# Side-chain edits in a minibinder against flagellar FliJ

A lone histidine, set among leucines and arginines, marked the largely helical site studied on the flagellar FliJ protein of *Streptococcus chenjunshii*. A 70-residue minibinder against this site was edited in successive variants, each built on and compared with the running best. All structures, and all judgments of whether an edit strengthened, weakened or maintained binding, came from computation rather than measurement.

Target sequence: MSEQKEKKLKPEVLEERMFKLRHNLEQTEDAYAELKKTQESIDENFEIAQSQLRQLDYYQLSHEESMKLSTVMQRQNHLRQLIRDRNDKRLKEYQNSKESNEKELASVKKTYYNLLDNQSDEKKDNQV

Starting binder sequence: MSSRALRALLNAIIAIEDIIYEILVGLIPDDSDRRDDPGDAEEDRELIARIRRYYREDVRAVRSFYRRAR

Modelled complex:
Amino acid sequence: MSEQKEKKLKPEVLEERMFKLRHNLEQTEDAYAELKKTQESIDENFEIAQSQLRQLDYYQLSHEESMKLSTVMQRQNHLRQLIRDRNDKRLKEYQNSKESNEKELASVKKTYYNLLDNQSDEKKDNQV
Amino acid sequence: MSSRALRALLNAIIAIEDIIYEILVGLIPDDSDRRDDPGDAEEDRELIARIRRYYREDVRAVRSFYRRAR
Repeated sequence: MSEQKEKKLKPEVLEERMFKLRHNLEQTEDAYAELKKTQESIDENFEIAQSQLRQLDYYQLSHEESMKLSTVMQRQNHLRQLIRDRNDKRLKEYQNSKESNEKELASVKKTYYNLLDNQSDEKKDNQV
Repeated sequence: MSSRALRALLNAIIAIEDIIYEILVGLIPDDSDRRDDPGDAEEDRELIARIRRYYREDVRAVRSFYRRAR
């Protein structure tokens, strides 16, 4: 009854699919970790820049210069938020891709082992 | 008399440059091979343009604090 679908699936095709899925998972996990590490480094650099900009306040800025400094700090904060929003979106995309690949890998594995079990039973019943 | 102010100015510029380098060299190029969405690529191009504009404006503003009156 279900044995007809096994003739359409070759173990080599499933093995190739599992290999590609594992490779994609490794690449996705590496990209996620690298992006997260890079985001942490970028955040640290924003803190350093903000600290350096604040030290300029100690050098007797005019009112006009203080307003320019405030504008620079506002642009830095805006850029920091834009980068964070972009990266959060990509981290979510990586996580969704990982979950999808994990589900497909589990499904392909189940099909592959069922195929191997059915082949073993057919050998045992071989006639003609 | 303004030697320490010059050093603080240079340190601020260096910190801003480090941010720009990390974003333009490290962050965005590494994602180019994983962009399947044309909208994401366009957003990154707009972000790059804004980063470059903010960098020029920020450096110009910080440099304007250094003035030689003599």

## I51N

Binder Ile51, in helix 2, rested against target Leu79. Its replacement by asparagine was predicted to impair binding severely. The variant could not be placed reliably on the target, perhaps because a polar amide was a poor partner for leucine.

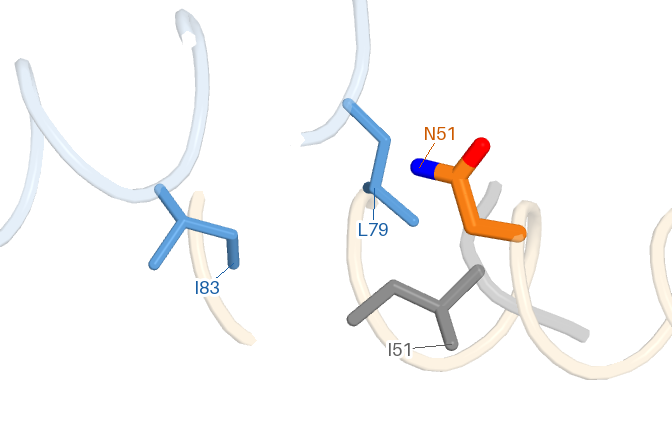
I51N overlaid on the earlier pose near target Leu79 and Ile83, with the old side chain gray, the new one orange and target residues blue. Throughout, dashed lines are the polar contacts of just the one model drawn; only those that persist from model to model count as bonds in the text.

## A15V + D44E + F65M

In helix 1, binder Ala15 touched target Ala49; in helix 2, Asp44 formed a salt bridge with target Arg86, and Phe65 lay against target Glu65 and Lys68. Together the edits were predicted to impair binding greatly. Glu44 kept the bridge, but Val15 had no steady contact and Met65 only grazed the target. Lost packing was a plausible cause, although no edit was isolated.

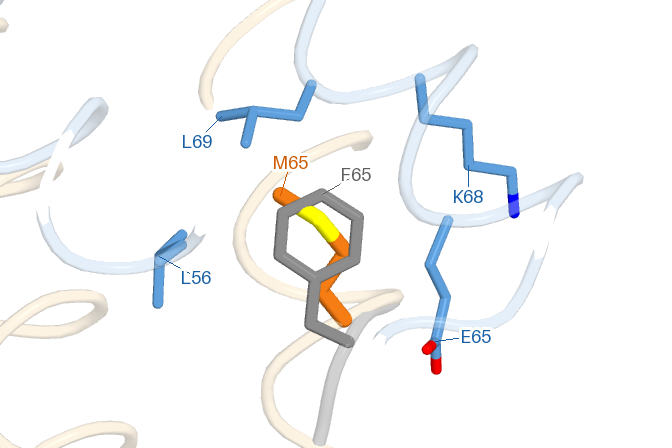
F65M beside target Leu56, Glu65, Lys68 and Leu69.

## R35T + D44Y + F65K

Arg35, in the binder's connecting loop, sat near the like charges of target Arg86 and Arg90, while binder Asp44 and Phe65 made the contacts just described. This combination was predicted to impair binding sharply. No dependable pose emerged. Losing a salt bridge and aromatic packing may have outweighed any relief from repulsion.

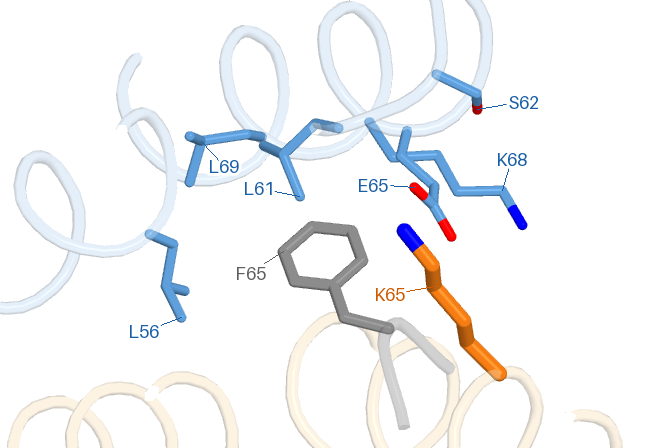
F65K overlaid on the earlier pose near target Leu56, Leu61, Glu65, Lys68 and Leu69.

## D44R

Binder Asp44, the partner of target Arg86, was next changed alone. The charge reversal was predicted to impair binding. Arg44 found no lasting contact, and binder Asp40 lost its salt bridge to target Lys89, suggesting that this basic patch disfavored another positive charge.

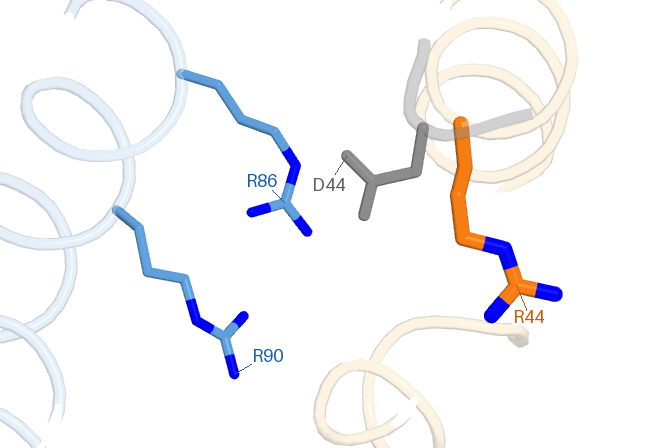
D44R with target Arg86 and Arg90.

## A61R

Ala61, in binder helix 2, made only glancing contact with target Val72. Arginine here was predicted to impair binding heavily. The binder's placement became uncertain, possibly because a long, charged side chain could not fit beside the valine.

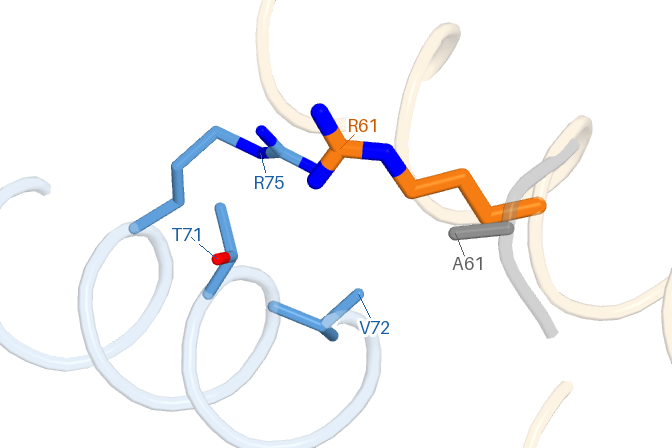
A61R superimposed on the earlier pose near target Thr71, Val72 and Arg75.

## E57D + D58F + V62F

Binder Glu57 and Asp58, in helix 2, both formed salt bridges with target Arg75. Asp58 also touched target Val72 and hydrogen-bonded to target Gln76, whereas binder Val62 had no steady partner. The variant was predicted to impair binding. Asp57 retained a bridge, Phe58 met target Leu53 and Val72, and Phe62 met target Leu69 and Val72. Binder Tyr54 traded its hydrogen bond to target His78 for bonds to target Gln76 and the Val72 backbone. The added packing apparently did not offset the disrupted polar contacts.

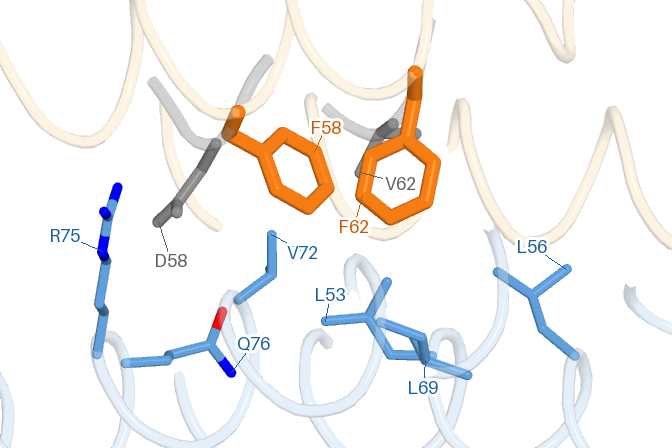
D58F + V62F among target Leu53, Leu69, Val72, Arg75 and Gln76.

## F65Q

The ring of binder Phe65 lay against target Glu65 and Lys68. Glutamine was predicted to impair binding profoundly, and gave no trustworthy pose. As the variants carrying methionine or lysine had hinted, a broad aromatic surface seemed to suit this position.

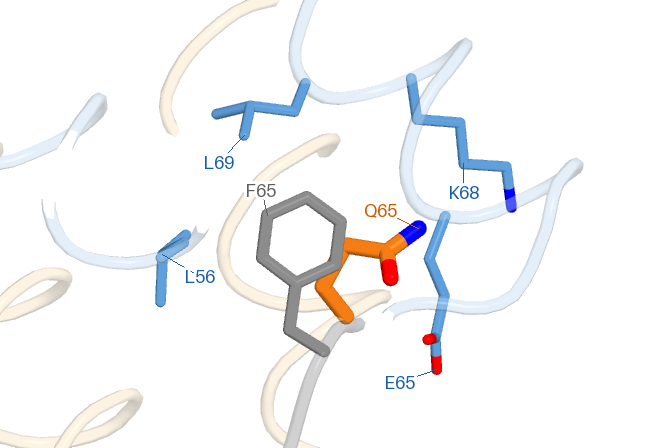
F65Q near target Leu56, Glu65, Lys68 and Leu69.

## L47V

Binder Leu47, in helix 2, nestled against target Ile83 and Arg86. Shortening it to valine was predicted to impair binding severely. The complex was poorly defined; valine's shorter reach and weaker preference for helices could both have contributed.

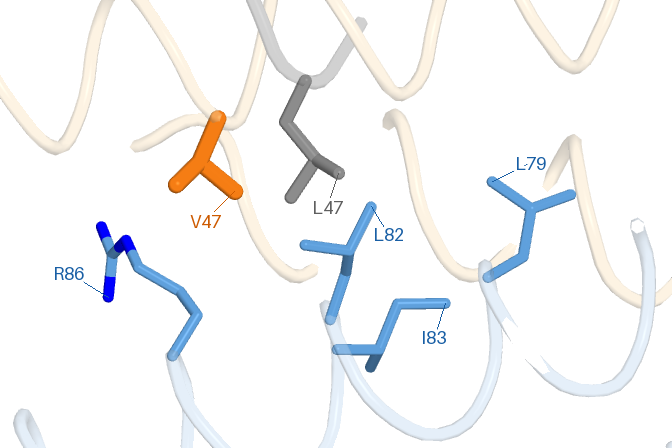
L47V with target Leu79, Leu82, Ile83 and Arg86.

## R34H

Arg34, in the binder loop, touched target Ala31. Histidine was predicted to leave binding essentially unchanged and was not adopted. His34 merely brushed target Tyr94, so the original contact probably contributed little.

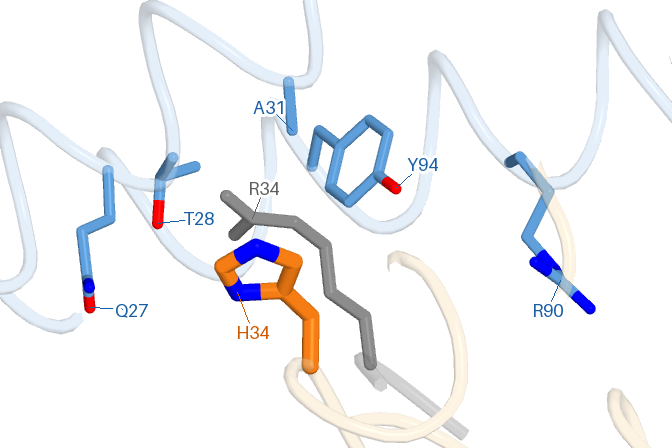
R34H near target Ala31, Arg90 and Tyr94.

## E57G

Binder Glu57 both leaned on target Arg75 and paired with its charge. Removing the side chain was predicted to impair binding greatly. No reliable arrangement was found. Unlike aspartate, glycine could not preserve the bridge, and it may also have loosened the helix.

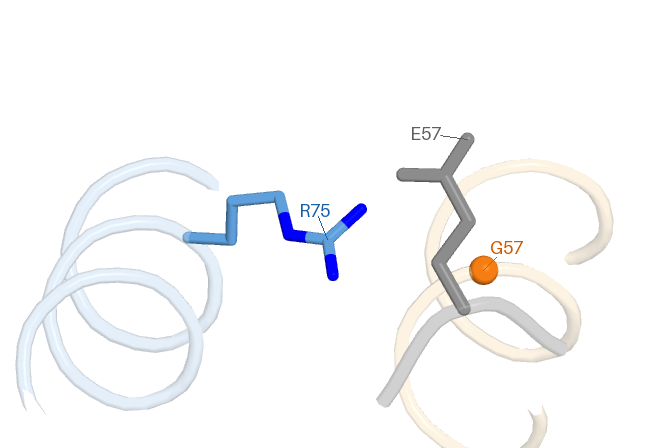
E57G opposite target Arg75.

## I28V + R34M + L47W

In the binder loop, Ile28 grazed target Arg86 and Arg34 touched target Ala31, while binder Leu47 contacted target Ile83 and Arg86. These edits were predicted to impair binding by a wide margin, leaving the pose unresolved. Crowding by tryptophan was one possible cause, but the loop edits could not be excluded.

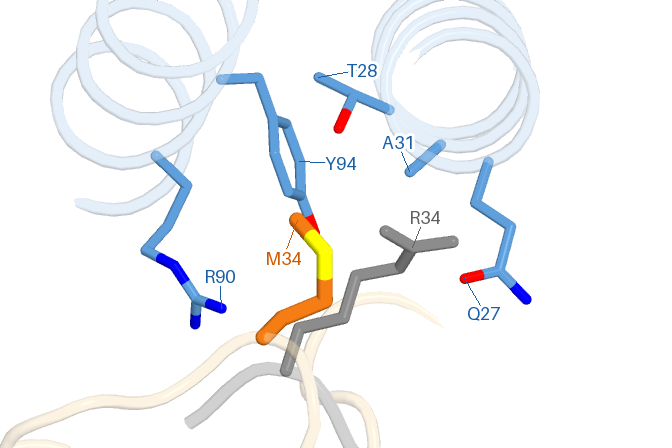
R34M overlaid on the earlier pose near target Ala31, Arg90 and Tyr94.

## D58V

Binder Asp58 engaged target Val72, Arg75 and Gln76. Valine in its place was predicted to impair binding sharply. The variant had no convincing pose. Like phenylalanine earlier, valine offered neither a charge nor side-chain hydrogen bonds, which this position appeared to need.

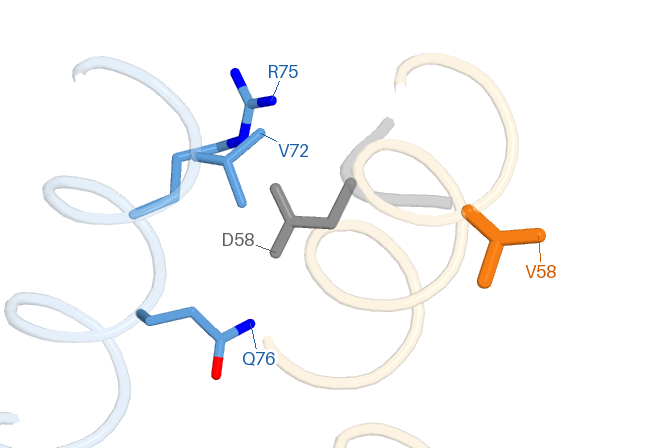
D58V superimposed on the earlier pose beside target Val72, Arg75 and Gln76.

## I51T

Binder Ile51, against target Leu79, was now replaced by threonine. The edit was predicted to improve binding, and this variant became the running best. Thr51 still touched Leu79, but the pose shifted. In helix 1, binder Leu6 gained contact with target Tyr59, and binder Leu9 with target Gln52 and Gln55, while binder Ala12, Ala15 and Ile19 lost contacts. Unlike asparagine, threonine kept isoleucine's beta branch and a methyl group, which may have preserved local packing while its smaller size let the helices resettle.

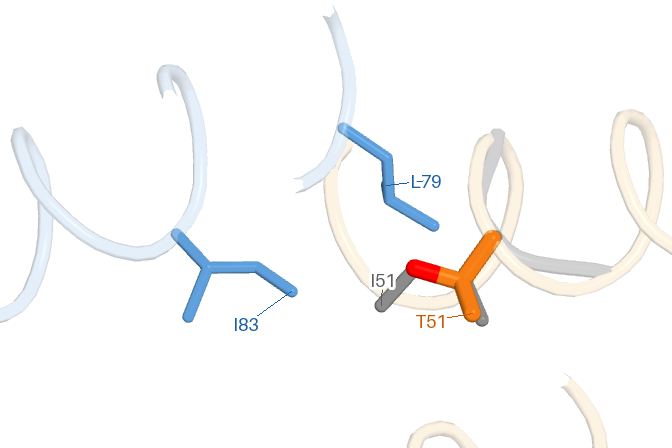
I51T with target Leu79 and Ile83.

## M1L + I28V + R68W

In the new pose, binder Met1 lay against target Tyr59 and Gln60, and binder Ile28 skimmed target Arg86. Near the binder's C terminus, Arg68 formed a salt bridge with target Glu65 and a hydrogen bond to the target's Gln60 backbone. The variant was predicted to impair binding. None of the new side chains held a steady contact, and another shift cost binder Leu6 and Leu9 their recent gains. The chain ends may therefore have helped hold the pose.

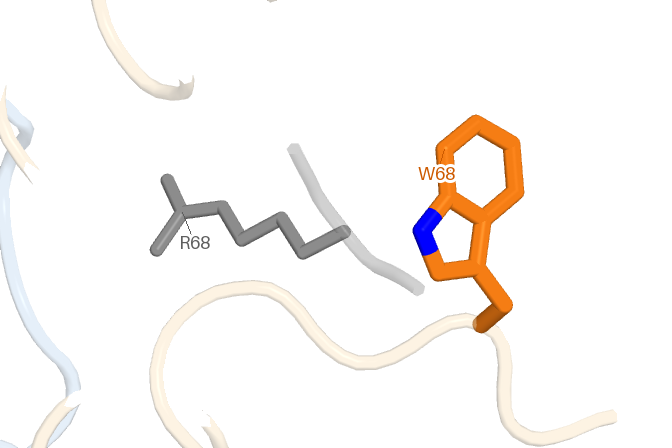
R68W with the old binder overlaid on the new pose and no target residue close enough to draw.

## I14L

Ile14, in binder helix 1, had no consistent target contact. Leucine was predicted to leave binding about the same, and the running best was retained. Leu14 also lacked a partner, which probably explained the tolerance.

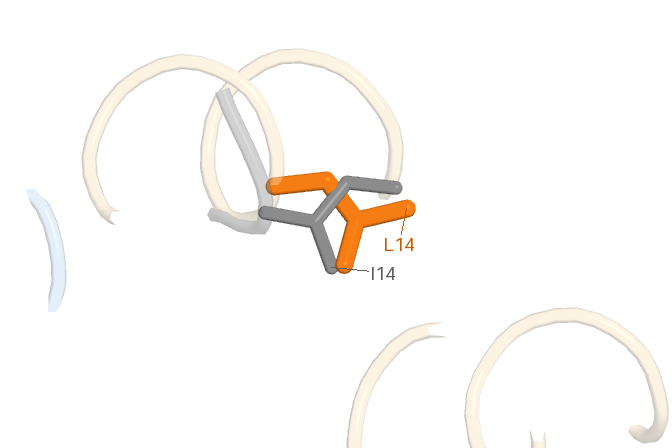
I14L, with no target residue near enough to show.

## Y54D

Binder Tyr54, in helix 2, lay across target Arg75, His78 and Leu79 and hydrogen-bonded to the histidine. Aspartate was predicted to impair binding severely. No credible pose remained, suggesting that a negative charge near Arg75 could not replace the ring and its hydroxyl.

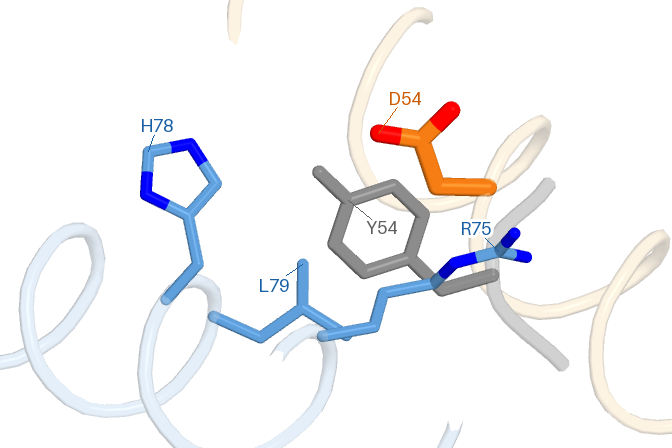
Y54D beside target Arg75, His78 and Leu79.

## Y54F

This edit removed only the hydroxyl of binder Tyr54, the hydrogen-bond partner of target His78. It too was predicted to impair binding greatly. The pose was again uncertain although the ring remained, pointing to the hydrogen bond as an important anchor.

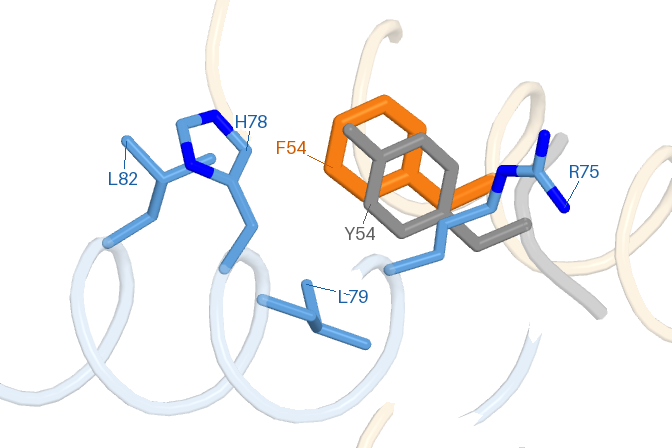
Y54F with target Arg75, His78, Leu79 and Leu82.

## M1D + L27E + R50F

Binder Met1 contacted target Tyr59 and Gln60; Leu27, at the end of helix 1, touched target Leu35 and Thr38; and Arg50, in helix 2, just reached target His78 and Leu82. Jointly, the edits were predicted to impair binding heavily. The binder could not be positioned with confidence. New charges at packing positions may have been costly, though the individual effects were not separable.

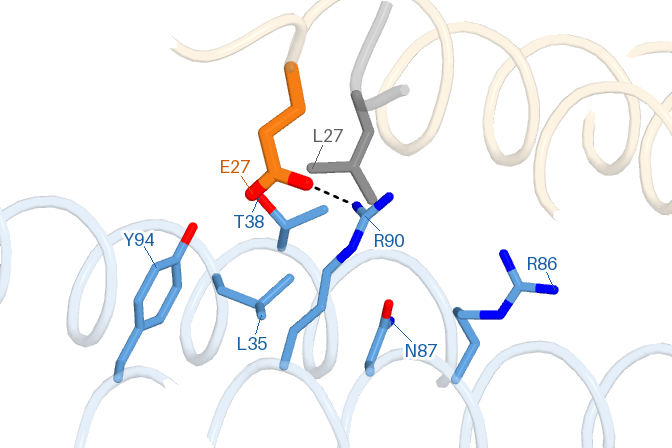
L27E near target Leu35, Thr38, Arg86 and Arg90.

## I14L + I23Q + L27N

Along binder helix 1, Ile14 had no steady partner, Ile23 touched target Ile42, and Leu27 touched target Leu35 and Thr38. The combination was predicted to improve binding and was carried forward. Gln23 and Asn27 kept those contacts while adding hydrogen bonds, Gln23 to target Ser41 and Asn45, and Asn27 to target Thr38. Leu14 remained unengaged, and binder Arg34 came near the like charge of target Arg90. Because I14L alone had made little difference, the neutral amides probably supplied the gain by matching this partly polar surface, although neither was tested separately.

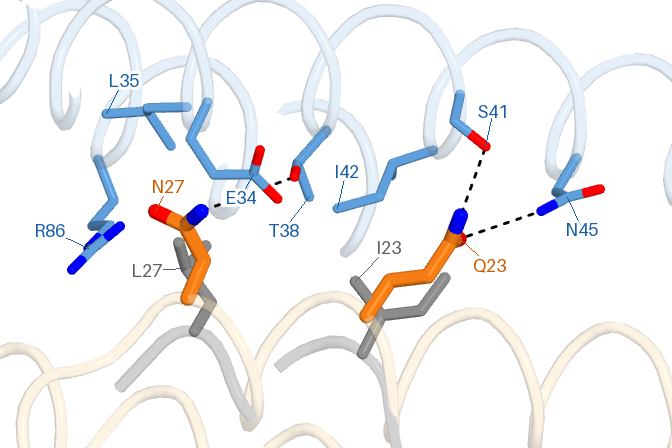
I23Q + L27N with target Leu35, Thr38, Ser41, Ile42 and Asn45.

## I14L + I23Q + L27N + I51T

The overall best design carried these four edits. Relative to the start, they were predicted to improve binding greatly, and the interface was modelled with confidence.

Final binder sequence: MSSRALRALLNAILAIEDIIYEQLVGNIPDDSDRRDDPGDAEEDRELIARTRRYYREDVRAVRSFYRRAR

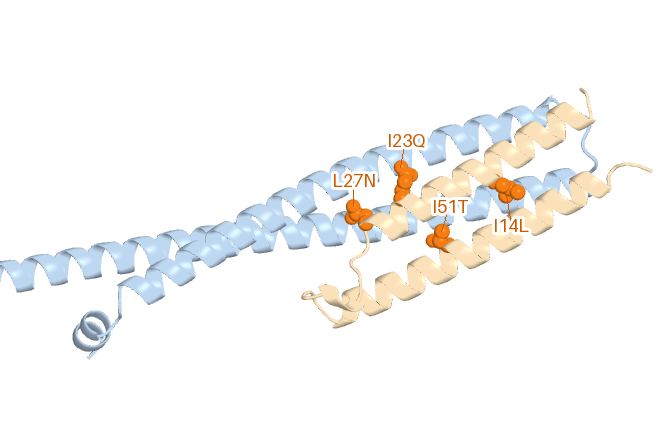
The whole final complex, with the target pale blue, the binder pale orange and the side chains that differ from the start as orange spheres.

## What the predictions favored

On binder helix 2, the predictions favored tyrosine at 54, with its hydroxyl available to target His78, and acids at 57 and 58 facing target Arg75. They also favored an acid at 44, which joined binder Asp40 and Glu43 opposite target Arg86, Lys89 and Arg90. Packing was best served by leucine at 47, threonine at 51 and phenylalanine at 65.

On helix 1, the final model set binder Leu6, Leu9, Leu10, Ile13, Ile16 and Ile20 along the target from Tyr59 to Asn45, although these positions were never edited. Farther along, neutral amides at 23 and 27 were favored together, providing both packing and hydrogen bonds. Binder positions 14 and 34 tolerated the single edits tried.

The predictions argued against arginine at 44 or 61, valine at 47, asparagine at 51, and removal of the hydroxyl at 54, the acids at 57 and 58, or the ring at 65. Every variant that added aromatic bulk at a new position was also predicted to impair binding, though always in combination with other edits.